Tuning a minibinder against a Corynebacterium DUF3151 protein

A tryptophan sits among the helices that form this binding site, in the company of tyrosines, aliphatic side chains and several charged residues. The target is a DUF3151 domain-containing protein from Corynebacterium, and its partner is an 87-residue minibinder. All structures and shifts in binding here come from computation, not experiment.

Target sequence: MEFKDMMAPPPVQLPDDPAAGKDLLNDDTALTHPDSPSVWAARARRELDGGDVLVAYAYARTGYHRSLDRLRANGWKGWGPVPYSHEPNRGVLESIAMLALTSQAIGDNAEYDRCRQMLSDADPAAAEKLL

Starting binder: QSREERAEDELYDFIFDFLLAELKDLSEEEIKELSRDMAEAFIDLFFKHPDIEYLVEAIGRVFKGYGASDLSDDDKEVIRKIAEKYQ

This is the structural model for those sequences.
Amino acid sequence: MEFKDMMAPPPVQLPDDPAAGKDLLNDDTALTHPDSPSVWAARARRELDGGDVLVAYAYARTGYHRSLDRLRANGWKGWGPVPYSHEPNRGVLESIAMLALTSQAIGDNAEYDRCRQMLSDADPAAAEKLL
Amino acid sequence: QSREERAEDELYDFIFDFLLAELKDLSEEEIKELSRDMAEAFIDLFFKHPDIEYLVEAIGRVFKGYGASDLSDDDKEVIRKIAEKYQ
């Protein structure tokens, strides 16, 4: 094993999403748990499916920022695995995916490419599944 | 500074002031980042596809999604005047 392999960070294992067990699309859930990446990703998905691209993008940006907050608070150093198989990580990966998809929808291909690469670095199978 | 950049700055000022008053669960720094991201996205789309009433309506829906109040008629007029200035 090369020294570089020993320097790779361990996979991120987030604690439960703040809105775990709640109806993610309920407005009361968003008001009570505005720090939940899962809440904002679900709302972004709903709006994107409904064709309201700018509203979806705004929600995805919020979910993305909350995701970075959670990752950094839990040992993420800007890189390394964030496995989708660990359910509490899923809201974070879904938020990054929603920023990618909504960026693409508004024509910001540079942001799409950045988010796609970030998601792929975190979990390549999740990037394939969620994009 | 380009026309698009000036429009973005004016819309940012409106968004920031509105959200700072309305979103008590976010830090000022989070509100600055969010407001800049929103202004950038809204102005980029507006310059590609000018539609003042869609812009007003979309901003209102986004704000409500964050738990903010409905835009007043005065708030809507501020957004319209910004859009008209740069349309």

Each variant is built on the best binder so far, called the working design, and compared with it.

Problem 1. Binder L45 and Y54 both rest on target L54, and Y54 also hydrogen-bonds to target D52. Evaluate the effect of L45E with Y54F.

Solution. Predicted affinity decreases, and no reliable pose emerges. A charge beside the target's leucine is a plausible cost, but the two changes cannot be separated.

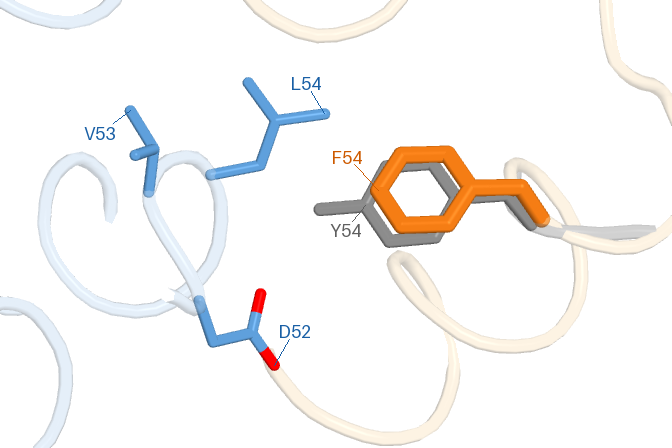
Y54F overlaid on the earlier pose, with the old side chain gray, the new one orange, and target D52, V53 and L54 blue. Only one of the repeated predictions is pictured each time, with dashes for its possible hydrogen bonds; a bond that most other predictions lack is treated as absent in the text.

Problem 2. Binder L34, in helix 2, grazes target T62. Should we expect L34Y to help?

Solution. No, expect a decline. The binder's placement becomes uncertain, perhaps because the ring fits poorly where leucine sat.

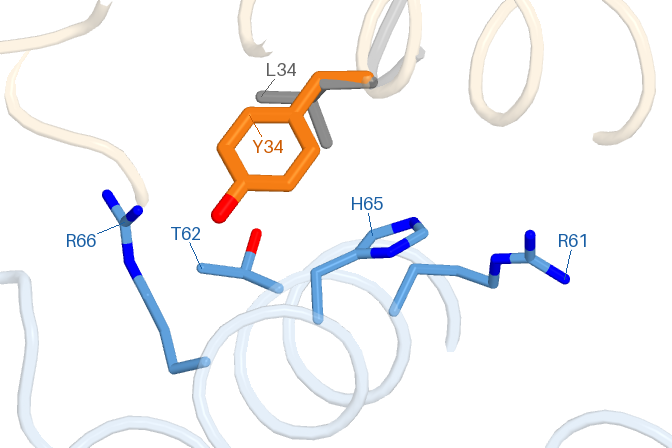
L34Y on the earlier pose, near target T62, H65 and R66.

Problem 3. Binder L26, in a loop, just reaches target R66. How does L26K compare with the working design?

Solution. It is predicted to bind comparably and is not kept. The pose differs and the lysine finds no lasting partner, suggesting that this position contributes little at this stage.

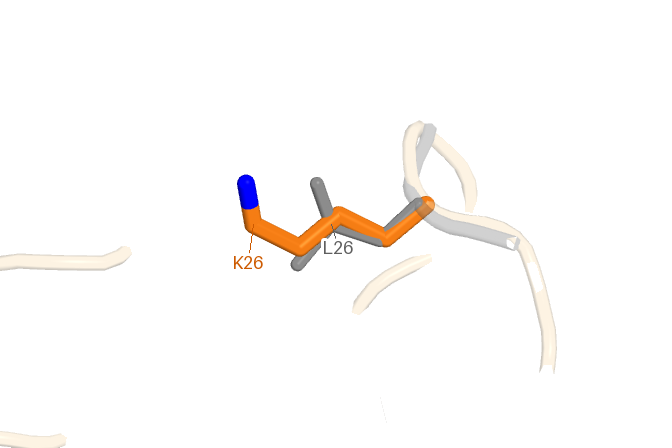
L26K, with the old binder overlaid on the new pose.

Problem 4. In helix 3, binder R61 forms a salt bridge with target D52, while binder V62 lies against target V55 and A58. What do R61Y and V62L do to affinity?

Solution. Computed affinity falls, with no dependable pose. Either the lost charge pair or crowding by leucine could be responsible.

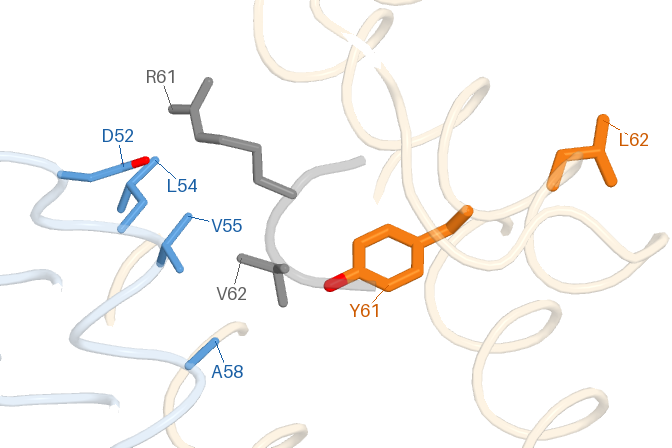
R61Y and V62L on the earlier pose, near target D52, V55 and A58.

Problem 5. Binder L34 brushes target T62, and binder A41, also in helix 2, sits against target Y57. Would L34G with A41L improve the binder?

Solution. No, weaker binding is expected, and the pose is unresolved. Glycine may loosen the helix, or leucine may overfill the alanine's space.

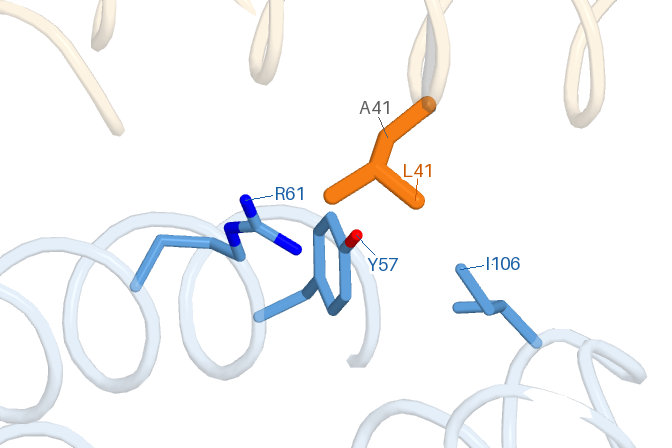
A41L on the earlier pose, near target Y57, R61 and I106.

Problem 6. Binder D44, in helix 2, lightly touches target I106. Following D44T, how does binding compare?

Solution. It is predicted to be better, and D44T enters the working design. Threonine touches I106 just as lightly, so the contacts do not explain the gain. A neutral residue may simply suit this nonpolar neighbourhood.

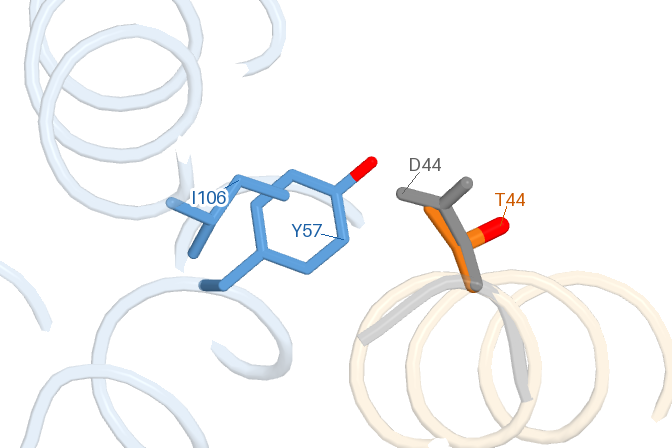
D44T in the new pose, near target Y57 and I106.

Problem 7. Binder L34 skims target T62 and R66, while binder F42, in helix 2, leans on target L54. Evaluate L34M with F42R.

Solution. Predicted affinity drops sharply, leaving no credible pose. Putting a charge into a hydrophobic contact is a likely cause, though methionine may share the blame.

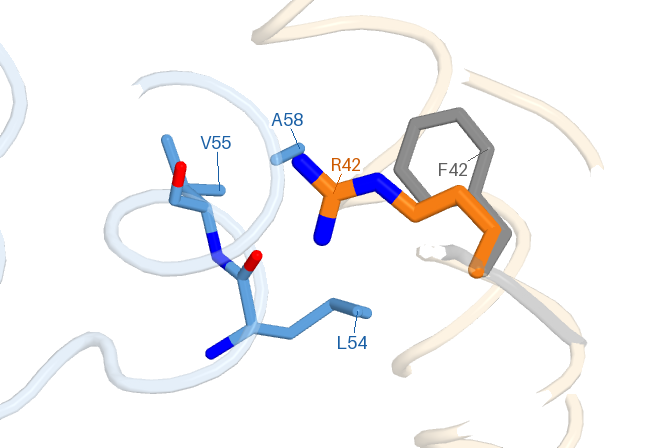
F42R on the earlier pose, near target L54, V55 and A58.

Problem 8. Binder E33, in helix 2, forms a salt bridge with target R66 but lies near the negative target D69. If we introduce E33K, should we expect improvement?

Solution. Yes, improvement is expected, and E33K is carried forward. Lysine lies along R66 and pairs with D69, probably turning repulsion into attraction. Elsewhere, binder D37 gains contact with target T62 and binder E40 with target R61 and H65, while binder Y54 loses its hydrogen bond to target D52.

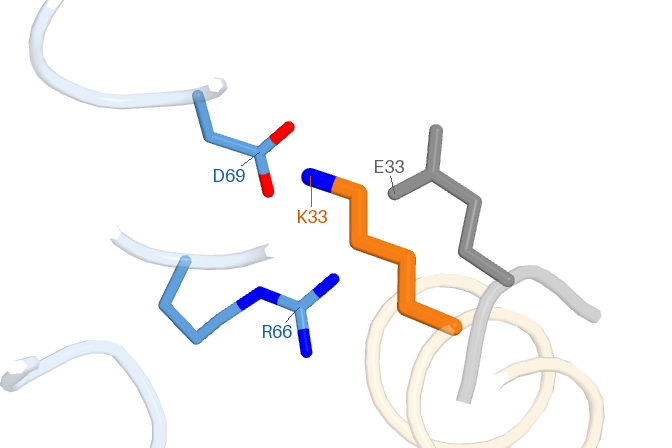
E33K beside target R66 and D69.

Problem 9. Late in helix 2, binder L45 contacts target L54 and I106, and binder K48 contacts target D108. How does L45I with K48I compare with the working design?

Solution. It is predicted to bind far better, and both changes stay. Each retains its partners, while I45 adds target Y57 and I48 adds target I106. Broader hydrophobic packing probably helps, although neither change can be credited alone. Binder L26 also meets target L31, while binder V62 leaves target A58 and binder Y66 loses its hydrogen bond to target T62.

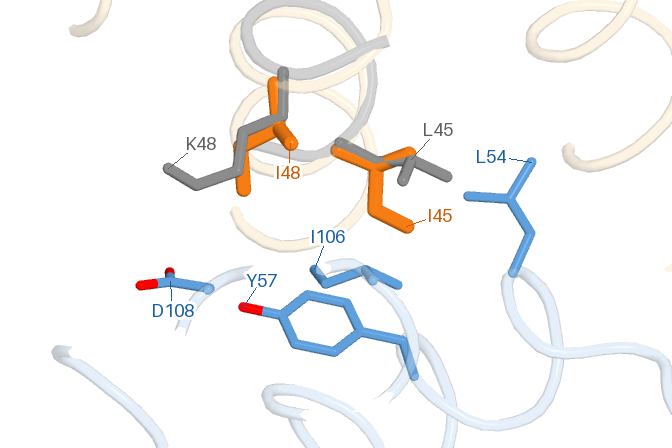
L45I and K48I with target L54, Y57, I106 and D108.

Problem 10. Binder E40, in helix 2, forms a salt bridge with target R61 and a hydrogen bond with target H65. Binder Y54, in helix 3, rests on target L54. Evaluate E40Q with Y54W.

Solution. Modelled affinity decreases greatly. In a different pose, glutamine holds no steady contact, while tryptophan reaches target P9, W79 and the M7 backbone. Both the lost salt bridge and the larger ring may contribute.

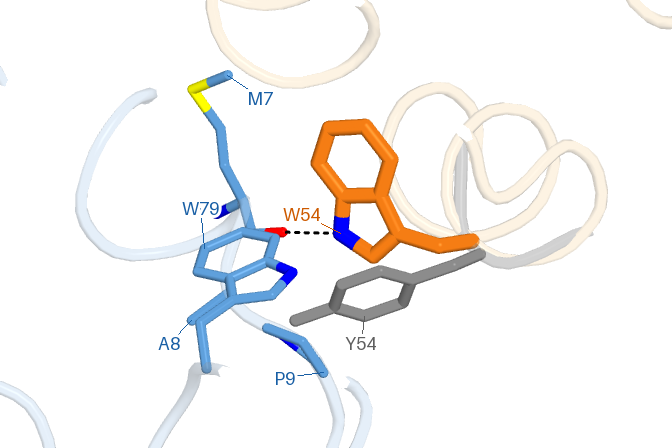
Y54W in the new pose, near target M7, P9 and W79.

Problem 11. Binder D37, in helix 2, nestles against target T62 and H65 and forms a salt bridge with target R66. Should D37S improve the binder?

Solution. No, expect a steep decline. No trustworthy pose remains, plausibly because short, neutral serine cannot supply the charge pair.

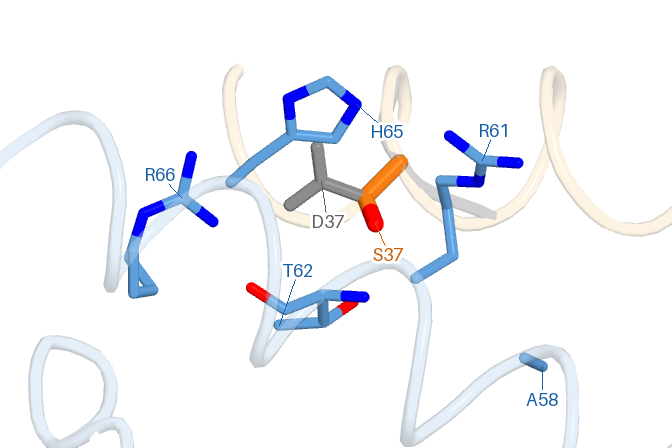
D37S on the earlier pose, near target T62, H65 and R66.

Problem 12. Take the same binder aspartate, beside target T62, H65 and R66. How does D37G compare with the working design?

Solution. It is predicted to bind far worse and cannot be placed reliably. Glycine removes the carboxylate and may also destabilize the helix.

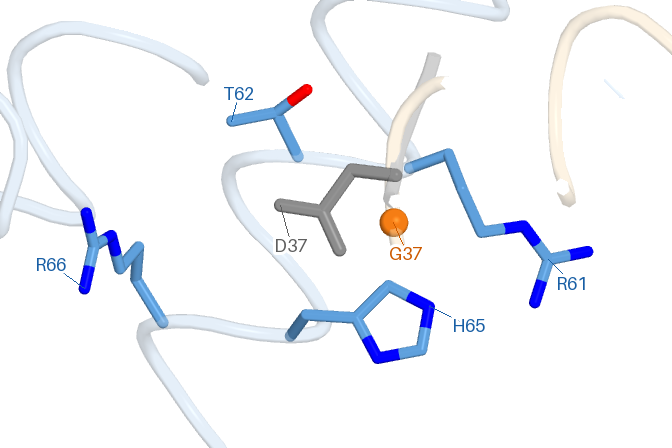
D37G with target R61, T62, H65 and R66.

Problem 13. In helix 2, binder E30 now lies against target P34, and binder L34 against target W40. What is the effect of E30M with L34H?

Solution. Predicted affinity falls steeply. Both contacts persist, methionine adds target D35, and histidine hydrogen-bonds to the target P34 backbone, though binder L26 leaves target L31. These contacts hardly explain so large a loss; partly burying a polar histidine is one possibility.

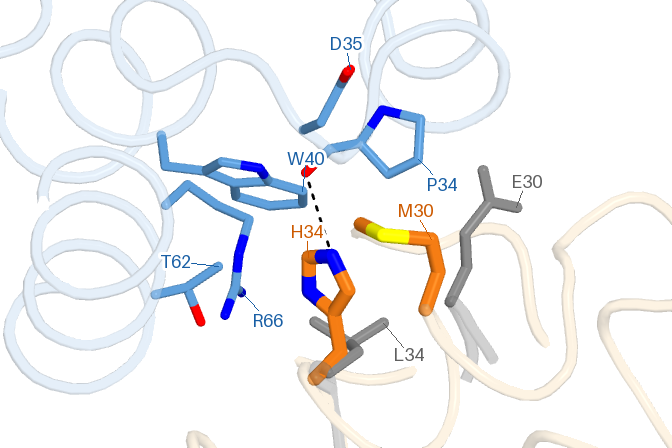
L34H and E30M with target P34, D35 and W40.

Problem 14. Binder D37 touches target T62 and H65 and pairs with target R66. Would you expect D37H to help?

Solution. No, a large decline is expected, with an uncertain pose. Smaller and larger replacements all fare badly, which points to the missing negative charge.

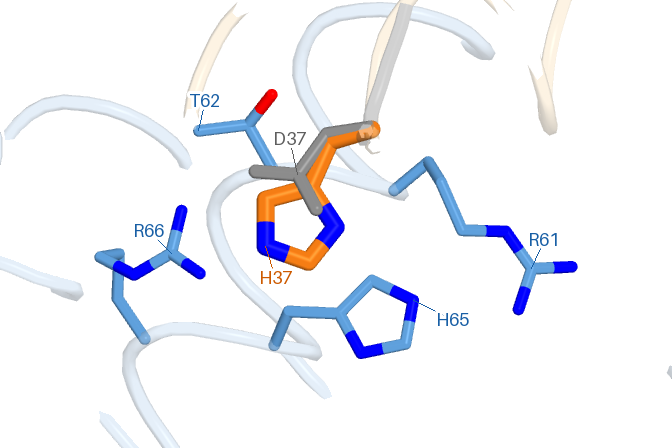
D37H on the earlier pose, near target T62, H65 and R66.

Problem 15. Binder G65, in helix 3, hydrogen-bonds through its backbone to target R43. Following G65Y, how does binding compare?

Solution. Computed binding is much worse, and no convincing pose appears. Glycine probably permits a close approach that a bulky ring blocks.

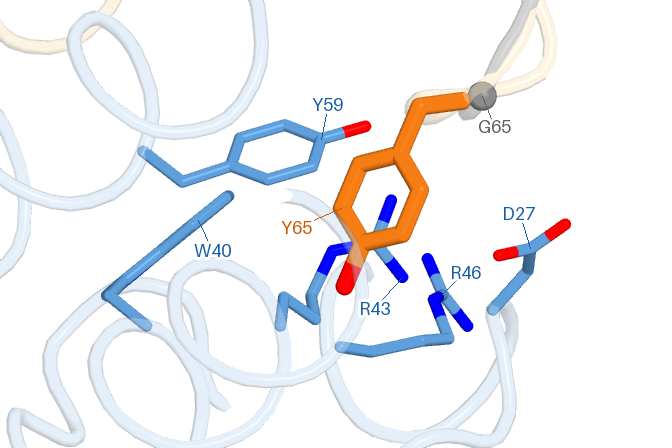
G65Y on the earlier pose, near target W40, R43 and Y59.

Problem 16. Binder I48 sits against target I106 and D108. Evaluate I48Y.

Solution. Predicted affinity decreases greatly. Tyrosine contacts target G107 and D108 but gives up I106, suggesting that this hydrophobic contact matters. Binder Y54 regains its hydrogen bond to target D52 without rescuing the variant.

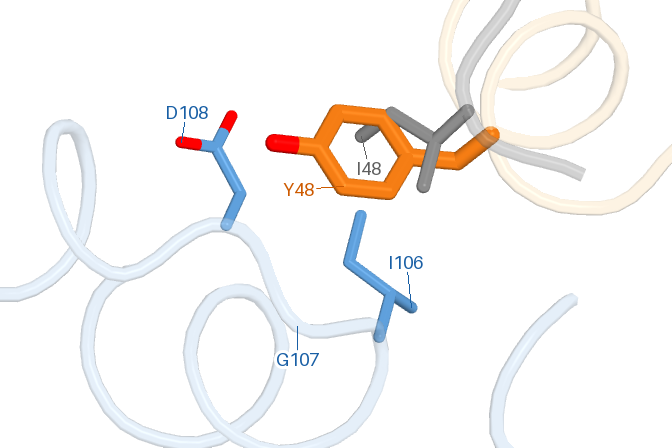
I48Y beside target I106, G107 and D108.

Problem 17. Binder L23, in a loop, grazes target L31, and binder R61 pairs with target D52. Should we expect a gain from L23F with R61I?

Solution. No, expect a large loss, with the pose undetermined. Both variants lacking this arginine decline, which suggests a useful salt bridge, though neither isolates it.

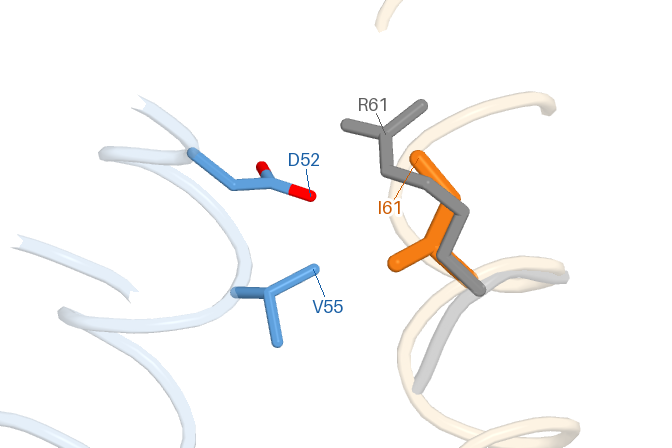
R61I on the earlier pose, near target D52 and V55.

Problem 18. Binder Y54 leans on target L54. How does Y54W alone compare with the working design?

Solution. It is predicted to bind far worse. Tryptophan again meets target P9 and W79 and hydrogen-bonds to the target M7 backbone. The pose shifts, separating binder L26 from target L31 and P34, and binder E30 from target P34. The new contacts seem to come at the expense of the overall fit.

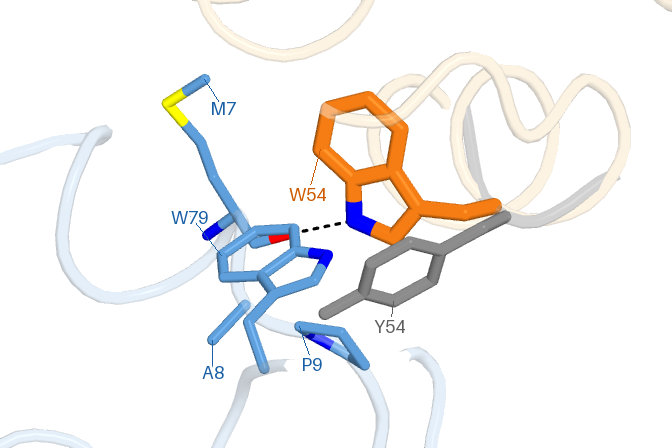
Y54W in the new pose, with target M7, A8, P9 and W79.

Problem 19. Binder E40 pairs with target R61 and hydrogen-bonds to target H65. Evaluate E40K.

Solution. Modelled affinity drops sharply, and no reliable pose is found. Lysine probably repels the arginine that glutamate attracted.

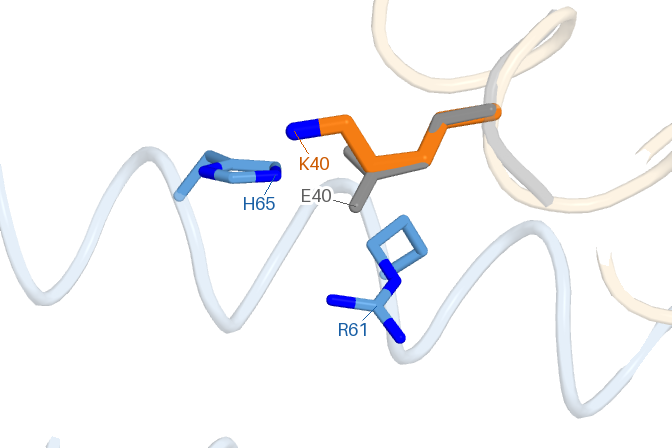
E40K on the earlier pose, near target R61 and H65.

The best design overall carries E33K, D44T, L45I and K48I. It is predicted to bind far better than the starting binder, with a confidently modelled interface.

Final binder: QSREERAEDELYDFIFDFLLAELKDLSEEEIKKLSRDMAEAFITIFFIHPDIEYLVEAIGRVFKGYGASDLSDDDKEVIRKIAEKYQ

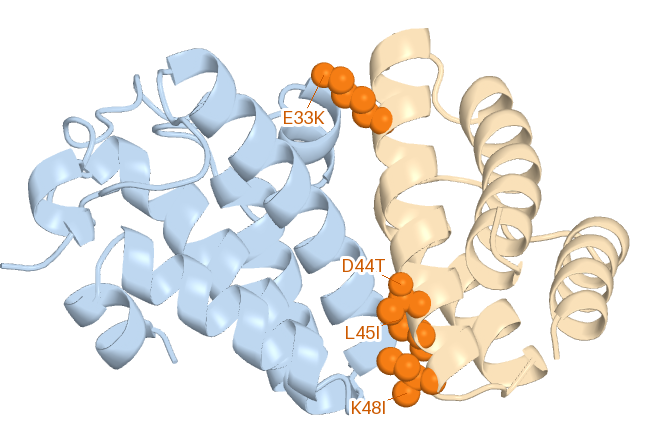
The final complex, with the target pale blue, the binder pale orange and the side chains changed from the start as orange spheres.

The predictions favor a binder whose helix 2 matches two kinds of surface. Facing target R61, H65 and R66, they favor acidic residues at binder positions 37 and 40. Lysine is preferred to glutamate at 33, where it lies along target R66, although its salt bridge to target D69 is absent from the final model. Facing target L54, Y57 and I106, they favor neutral threonine at 44 and the isoleucine pair at 45 and 48.

Around this core, the models favor keeping binder L34 against target W40, binder Y54 against target L54 and binder G65 beside target R43. Evidence for keeping binder A41 small, F42 and V62 hydrophobic, and R61 positive comes only from paired changes. The predictions argue against removing the acid at binder position 37, reversing the charge at 40, placing tyrosine at 34, 48 or 65, or enlarging the ring at 54, even when a change offers extra contacts.